Student: The target is HtxG, a putative C-P lyase subunit from Stutzerimonas stutzeri: MMNETGMAAAPAEAAWRIWQAPRQQTAFRQLMTAFSYPGRVVPLADGAESALLLVLTTLVDSACALADPLHALSSDDLRRLGVRSASVEAAEFVLADGNRLLEATPRLGSLENPEQGATVVMRVSRFGEGPHLRLTGPGIQHEQVLQVSGIDPGWWKQRSEWNAHFPLGVDLILVSGHEVAVLPRTTHINLKGAH

The starting binder is this nanobody: QVQLQESGGGLVQAGGSLRLSCTTSGFLRKGLPTSWFRQAPGEEREFVGEINEAFNAIRYADSVKGRFTISRDNAKNTFYLQMNSLKTEDTAVYYCARRFGLHMDPGPEYFAPWGQGTQVTVSS

In silico complex, binder last:
């Protein structure tokens, strides 16, 4: 992928771009789009960039607490993020893997402060493979279909329980390769007809 | 905990001006928009305008375009609503609020926390 001059960036320079504000501003606009149009698969990262890490460098800062129970991040990346480490129950951001259910409940927020609900960033196997999720809710005209593999079906039961009492709940960012798709707490997932 | 506090309300004659302030304190999640709403007696809260930090952009409800201006002073953690050419219809309690997700929906149900509000009264 091209840098701002239209030329391919050197590998070391491309690896550092996700830590720089201009790259993060671009990623932020893509993430806002993904949140506003749930279930749409959005290309986020390119080249040597990690989409998982780019989500974090874009949305997380030193005031945030992060839970990484499966050790998805290196020690160096955690230090560069500058976040506090926390349990799943206490963190603003929770890293997860679709193949493993969380064993604790993330923060759901409160009626007075629903903004304190966690954002779960979940690695999945592939978009365009696996079951079809039928989505409705804000940002979806009729129905949006998201095909994604690498998610234990128990996640949908957990998510439904977490999001049962709007405005409480969690937002879910799915990450695979260079792509993301978002399932905000307002999105209804109909599992009938899933393959 | 995030706290929002509005100030600057008062009584003003039609055609006059007021500047409202919204001061924020506590932890603020990066990039979430901050908005102004108003509520007249017996009415629901109405979107007035917002600053979207992600796009460095400001938008306004049609009813106030050209008369109201939103600005920001990052050093003071303060947002402003400059209200010019005030009309009696602008009489309301004015609130600032933060959107609690990256959604673009302007409905008040998508906003928390809220300030306590500041009264603006425009007399004829």

What is the site like?

Tutor: It includes hydrophobic helix residues of the target, such as F28, M32, F35 and L59, and loop residues such as P138, F166 and R185. Numbering runs sequentially along each chain, without an antibody scheme. Structures and outcomes alike come from a prediction model's view of the interface, with nothing measured in a lab.

Student: Binder G31 grazes target F28, F55 rests on target R29 and M32, and F100 lies against target P114, E115, F166, P167 and R185. What do G31R, F55S and F100Q do together?

Tutor: Predicted affinity decreases, so the start remains the working design. The variant has no reliable placement. Replacing two aromatic rings with polar groups may cost hydrophobic contact, but no single mutation can be blamed.

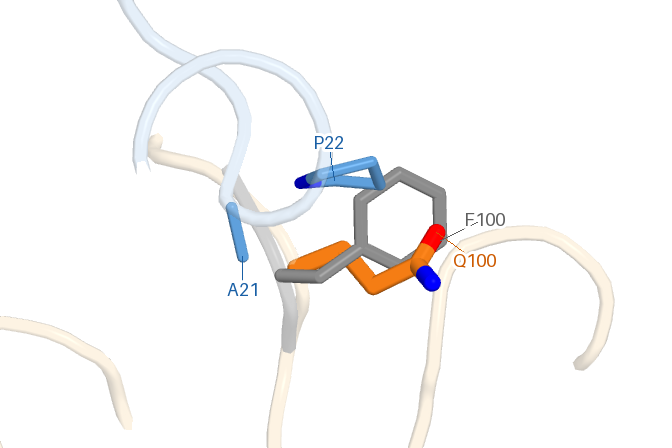
F100Q near target A21 and P22, with the old binder overlaid on the new pose, the old side chain gray, the new one orange and target residues blue. Each close-up shows one of several predicted models, with close polar atoms joined by dashes; the description keeps to bonds found in a majority of the models.

Student: Binder F27 touches target A63, C64 and E92, R29 hydrogen-bonds to target T119, and A112 meets target P114. How about F27L, R29V and A112H?

Tutor: The combination is predicted to be damaging and is dropped. Its binding geometry is too uncertain for contacts to explain why.

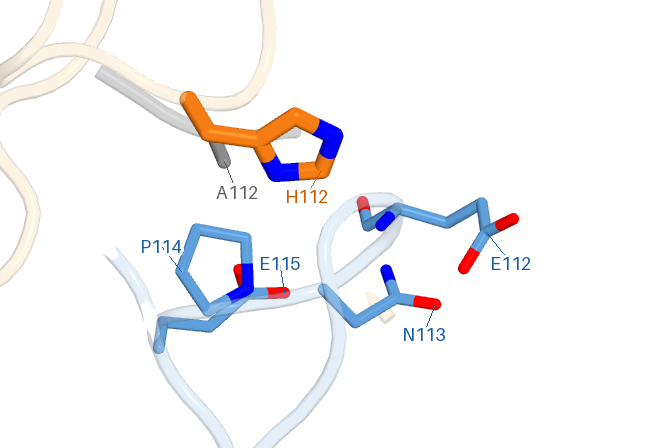
A112H beside target E112, N113, P114 and E115.

Student: F27W and R29H alter those same CDR1 contacts, while M104H replaces a CDR3 methionine lying on target M32. What follows?

Tutor: Predicted affinity falls, and the working design stays. No dependable pose emerges, so the cause remains open.

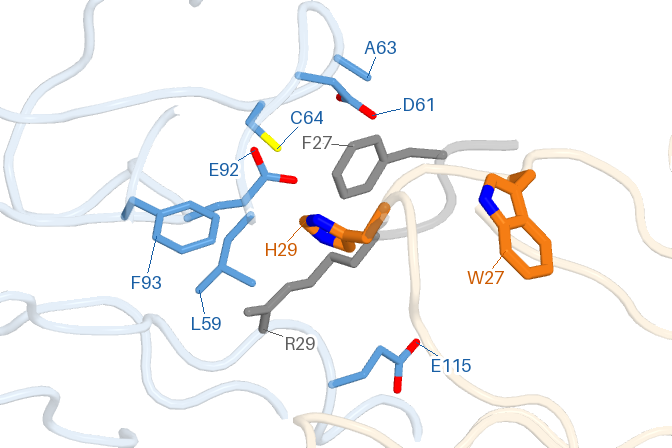
R29H and F27W near target D61, A63, C64, E92 and F93.

Student: Binder K30 hydrogen-bonds to the backbone of target T57 and T58, and L102 sits against target F28, M32 and F35. What if K30N and L102M accompany F27Y, beside target A63?

Tutor: This variant is set aside, with lower predicted affinity and an unresolved pose. Asparagine may be too short for lysine's hydrogen bonds, though that is only a guess.

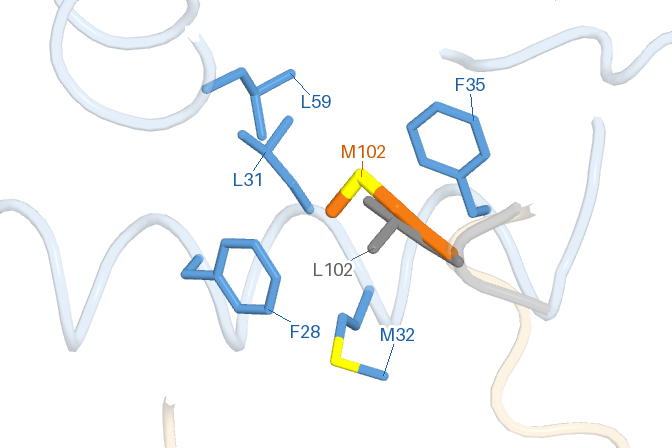
L102M among target F28, L31, M32, F35 and L59.

Student: And R29I, G31Y and F100W, at the binder positions facing target T119, F28 and the P114 and F166 patch, respectively?

Tutor: Together they are predicted to be damaging, leaving the start in place. The model cannot settle on a complex. Two enlarged side chains might crowd the interface.

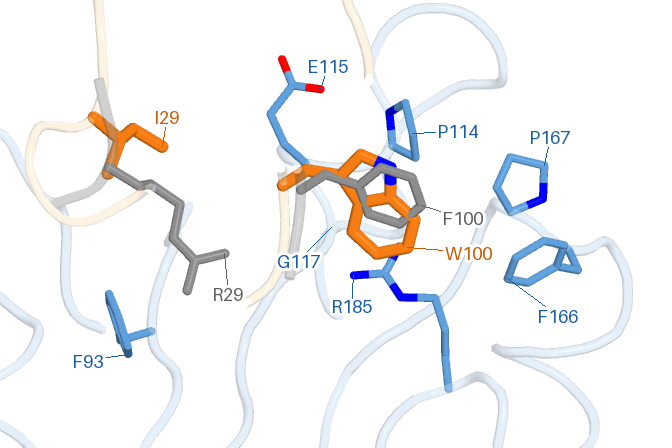
F100W and R29I with target F93, P114, E115, F166 and R185.

Student: Binder N52 only brushes target M32, H103 brushes target F35 and S36, and M104 rests on target M32. What comes of N52Y, H103S and M104F?

Tutor: Predicted affinity increases greatly, and this becomes the working design. Y52 lies on target F28, F104 covers target M32, F35 and S36, and S103 skims target P138, P184 and T186. Binder F100 and L102 gain backbone hydrogen bonds to target R185 and D171, respectively. Binder F55 moves from target R29 and M32 to T58, while binder A54 leaves target F28. Fuller helix coverage and a reseated CDR3 could explain the gain, but the mutations share the credit.

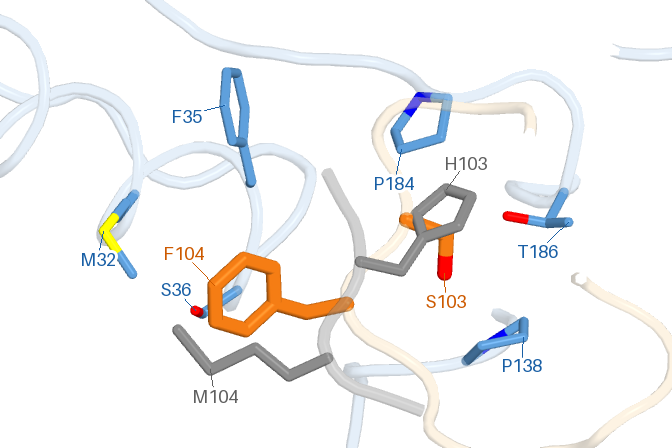
M104F and H103S with target M32, F35, S36, P138, P184 and T186.

Student: Binder Y110 now contacts target P138, F166 and T186. What does Y110Q do alone?

Tutor: It is predicted to be severely damaging, so tyrosine stays. There is no trustworthy pose, but glutamine probably cannot replace a broad ring against proline and phenylalanine.

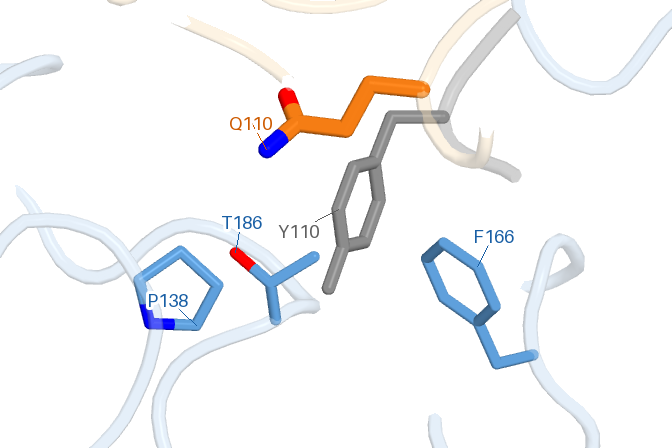
Y110Q with target P138, F166 and T186.

Student: Suppose Y110F, on that patch, comes with K30R and A57V. Binder K30 bonds to the target's T57 and T58 backbone and touches its D61, while binder A57 hardly reaches target F28 and M32.

Tutor: Predicted affinity increases slightly, and all three are carried forward. R30 keeps the target T58 and D61 contacts and bonds to Q24 in place of T57. V57 settles against target F28 and M32, and F110 retains tyrosine's partners. Valine's extra carbons may fill a gap, though their effect is not isolated.

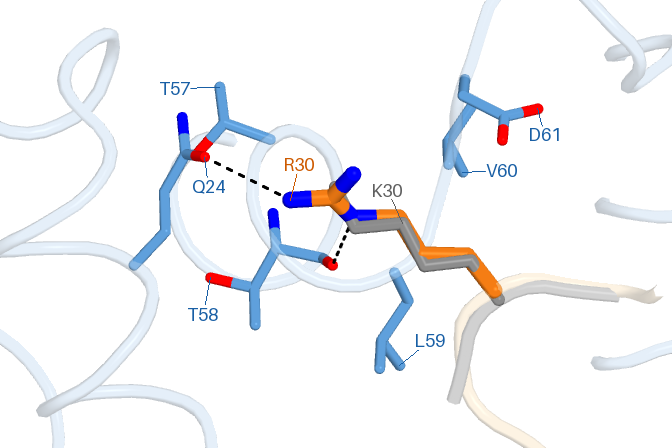
K30R near target Q24, T57, T58 and D61.

Student: Binder F104 spans target M32, F35 and S36. What happens when F104M restores methionine?

Tutor: The reversal is predicted to be advantageous and joins the working design. M104 keeps target F35 and S36, binder Y52 picks up target M32, and binder F55 leaves target Q24. A flexible chain may share this surface with Y52 more comfortably. That suggests the earlier jump owed more to N52Y, H103S or both than to M104F.

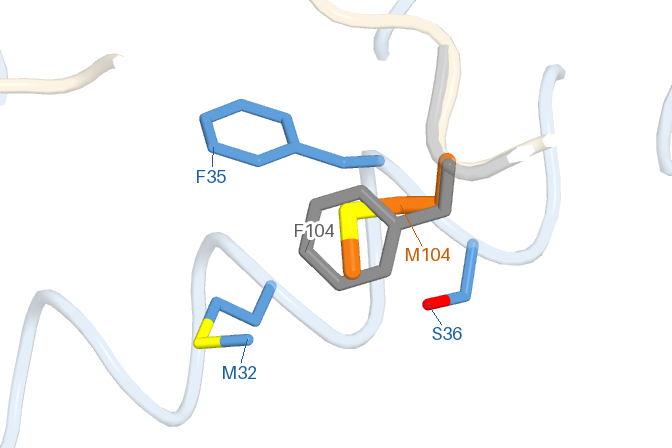
F104M beside target M32, F35 and S36.

Student: With binder Y52 against target F28 and M32, what is the effect of Y52F?

Tutor: Predicted affinity is essentially unchanged, and Y52 is retained. Phenylalanine touches the same pair, although binder F100 loses its backbone bond to target R185. The hydroxyl seems dispensable on this nonpolar surface.

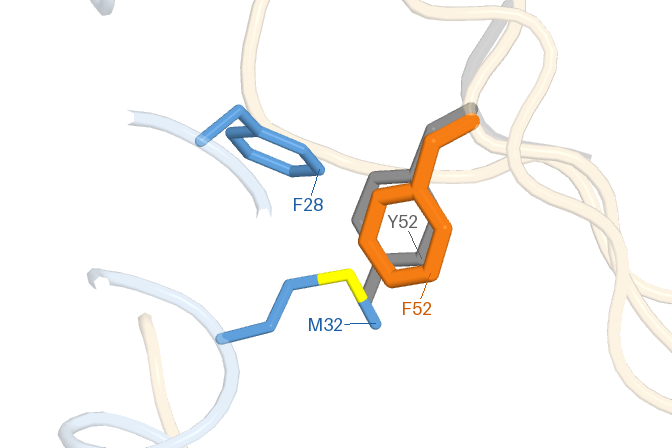
Y52F beside target F28 and M32.

Student: Binder S103 skims target P138, P184 and T186, M104 meets target F35 and S36, and F110 covers target P138, F166 and T186. How do S103G, M104R and F110Y fare?

Tutor: Predicted affinity drops sharply, and none is kept. G103 grazes target M32, F35 and S36, R104 trades its packing for a backbone bond to target S36, and Y110 loses target P138. In CDR1, bonds to target G117, T119 and T58 disappear. Since an earlier working design carries Y110, charge beside target F35 or a looser glycine loop seems the likelier cause.

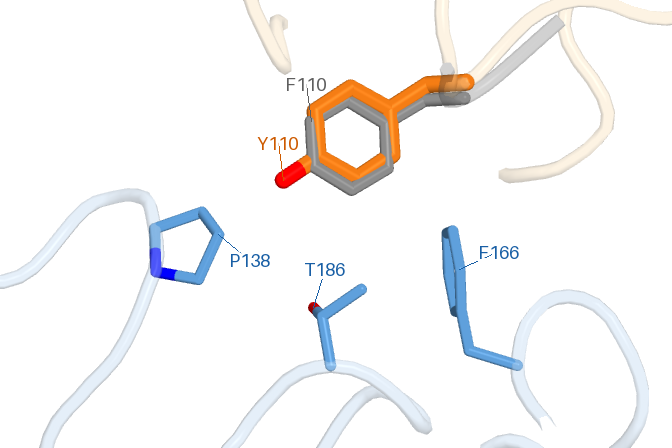
F110Y with target P138, F166 and T186.

Student: Consider Y52V, F100W and P113Y. Binder Y52 covers target F28 and M32, F100 occupies the patch around target P114, P167 and R185, and P113 just reaches target E115.

Tutor: That set is predicted to be damaging and is not adopted. V52 keeps both partners, and Y113 hydrogen-bonds to target N113, E115 and the E112 backbone. However, the pose shifts: W100 loses target P167 and the bond to R185, and binder R29 loses its bonds to the target backbone. Added bulk may displace the binder, so that new hydrogen bonds come at the price of existing ones.

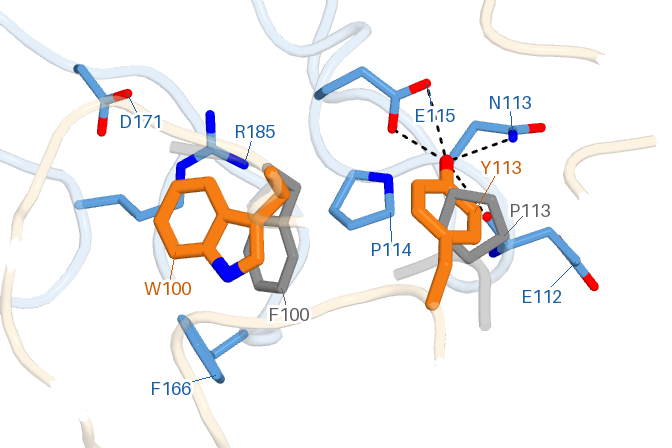
F100W and P113Y near target N113, P114, E115, F166 and R185.

Student: Binder L102 nestles among target F35, D171, I173 and V182, with a backbone bond to D171. What about L102Y?

Tutor: A large decrease in predicted affinity follows, so leucine stays. Tyrosine lies against target F28, F35 and L59, giving up the strand contacts and the backbone bond. Binder R30 also loses its hold on target T58 and L59. The recess probably fits a compact aliphatic group better than a long, rigid ring.

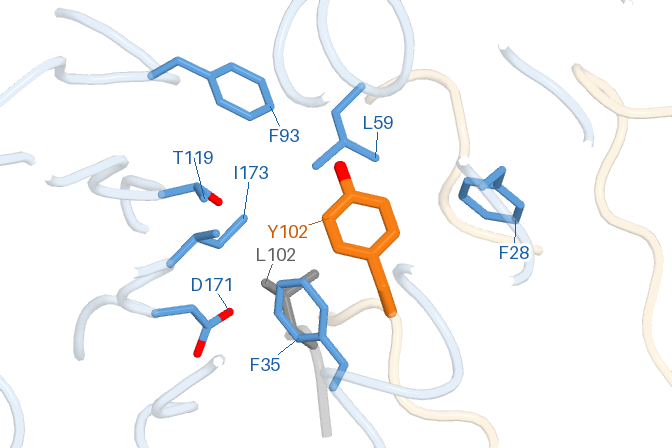
L102Y among target F28, F35, L59, D171 and I173.

Student: Binder G31 makes only glancing contact with target F28 and L59. What does G31L change?

Tutor: It is predicted to be tolerated, with no net gain, and glycine remains. Leucine reaches target F35 and L59, but binder R29 loses its bonds to target G117 and T119, and binder Y52 leaves target M32. The gains and losses may cancel.

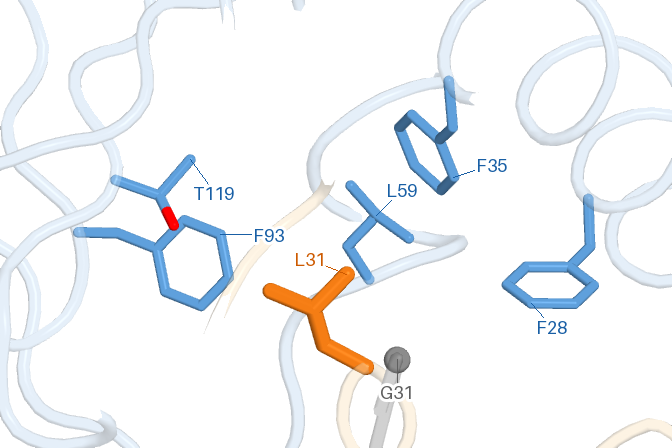
G31L near target F28, F35, L59, F93 and T119.

Student: Binder R29 lies along target E92 and F93 and hydrogen-bonds to target T119 and the backbone of E115 and G117. How does R29S turn out?

Tutor: Predicted affinity holds about level, and the working design keeps arginine. Serine makes no lasting target contact, binder F27 gains target E92, and binder F100 loses its bond to target R185. The contacts do not explain so small an effect, a reminder that a well-connected residue may contribute little overall.

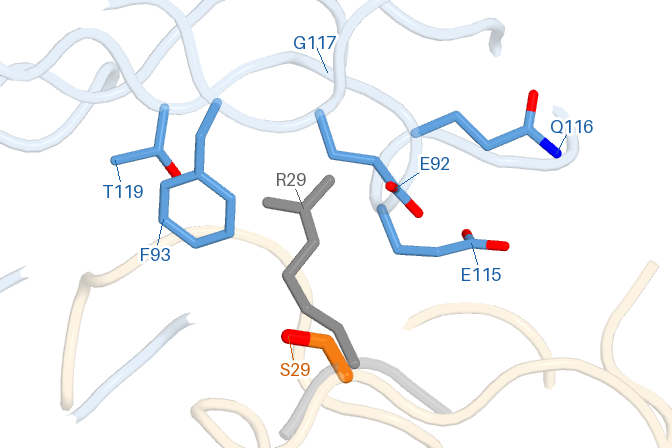
R29S with target E92, F93, E115, G117 and T119.

Student: Which design comes out best overall?

Tutor: The one carrying K30R, N52Y, A57V, H103S and Y110F, with methionine restored at 104. Its interface is confidently modelled, and its predicted affinity is far above the start's: QVQLQESGGGLVQAGGSLRLSCTTSGFLRRGLPTSWFRQAPGEEREFVGEIYEAFNVIRYADSVKGRFTISRDNAKNTFYLQMNSLKTEDTAVYYCARRFGLSMDPGPEFFAPWGQGTQVTVSS

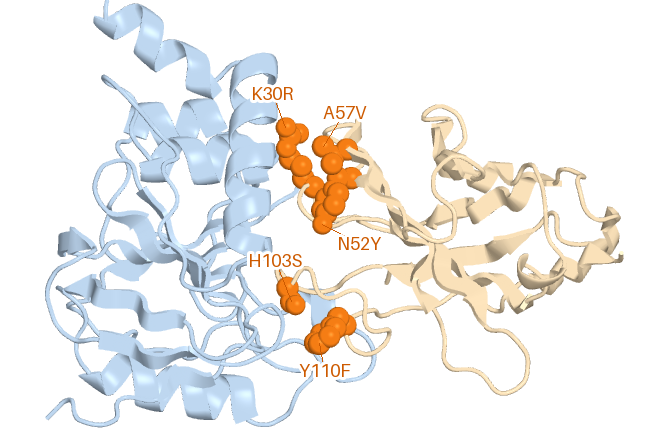
The whole final complex, with the target pale blue, the binder pale orange and side chains that differ from the start as orange spheres.

Student: So what does this target want from a binder?

Tutor: The predictions favor well-fitted hydrophobic side chains, most clearly in CDR3: leucine at 102 against target F35, I173 and V182, an aromatic ring at 110 on target P138 and F166, and methionine over phenylalanine at 104. F100 spans the patch around target P114 and R185 and seems worth keeping, though its replacements all come with other mutations.

In CDR2, tyrosine or phenylalanine at 52 suits target F28 and M32. Binder V57 beside it, S103, and R30 near target T58 have support only in combination. Binder positions 29 and 31 have some latitude, accepting serine and leucine, respectively.

The predictions argue against tyrosine at 102 and glutamine at 110, and less certainly against arginine at 104, glycine at 103 or extra bulk at 100 and 113. They favor preserving the fit of CDR3 over adding contacts that disturb it.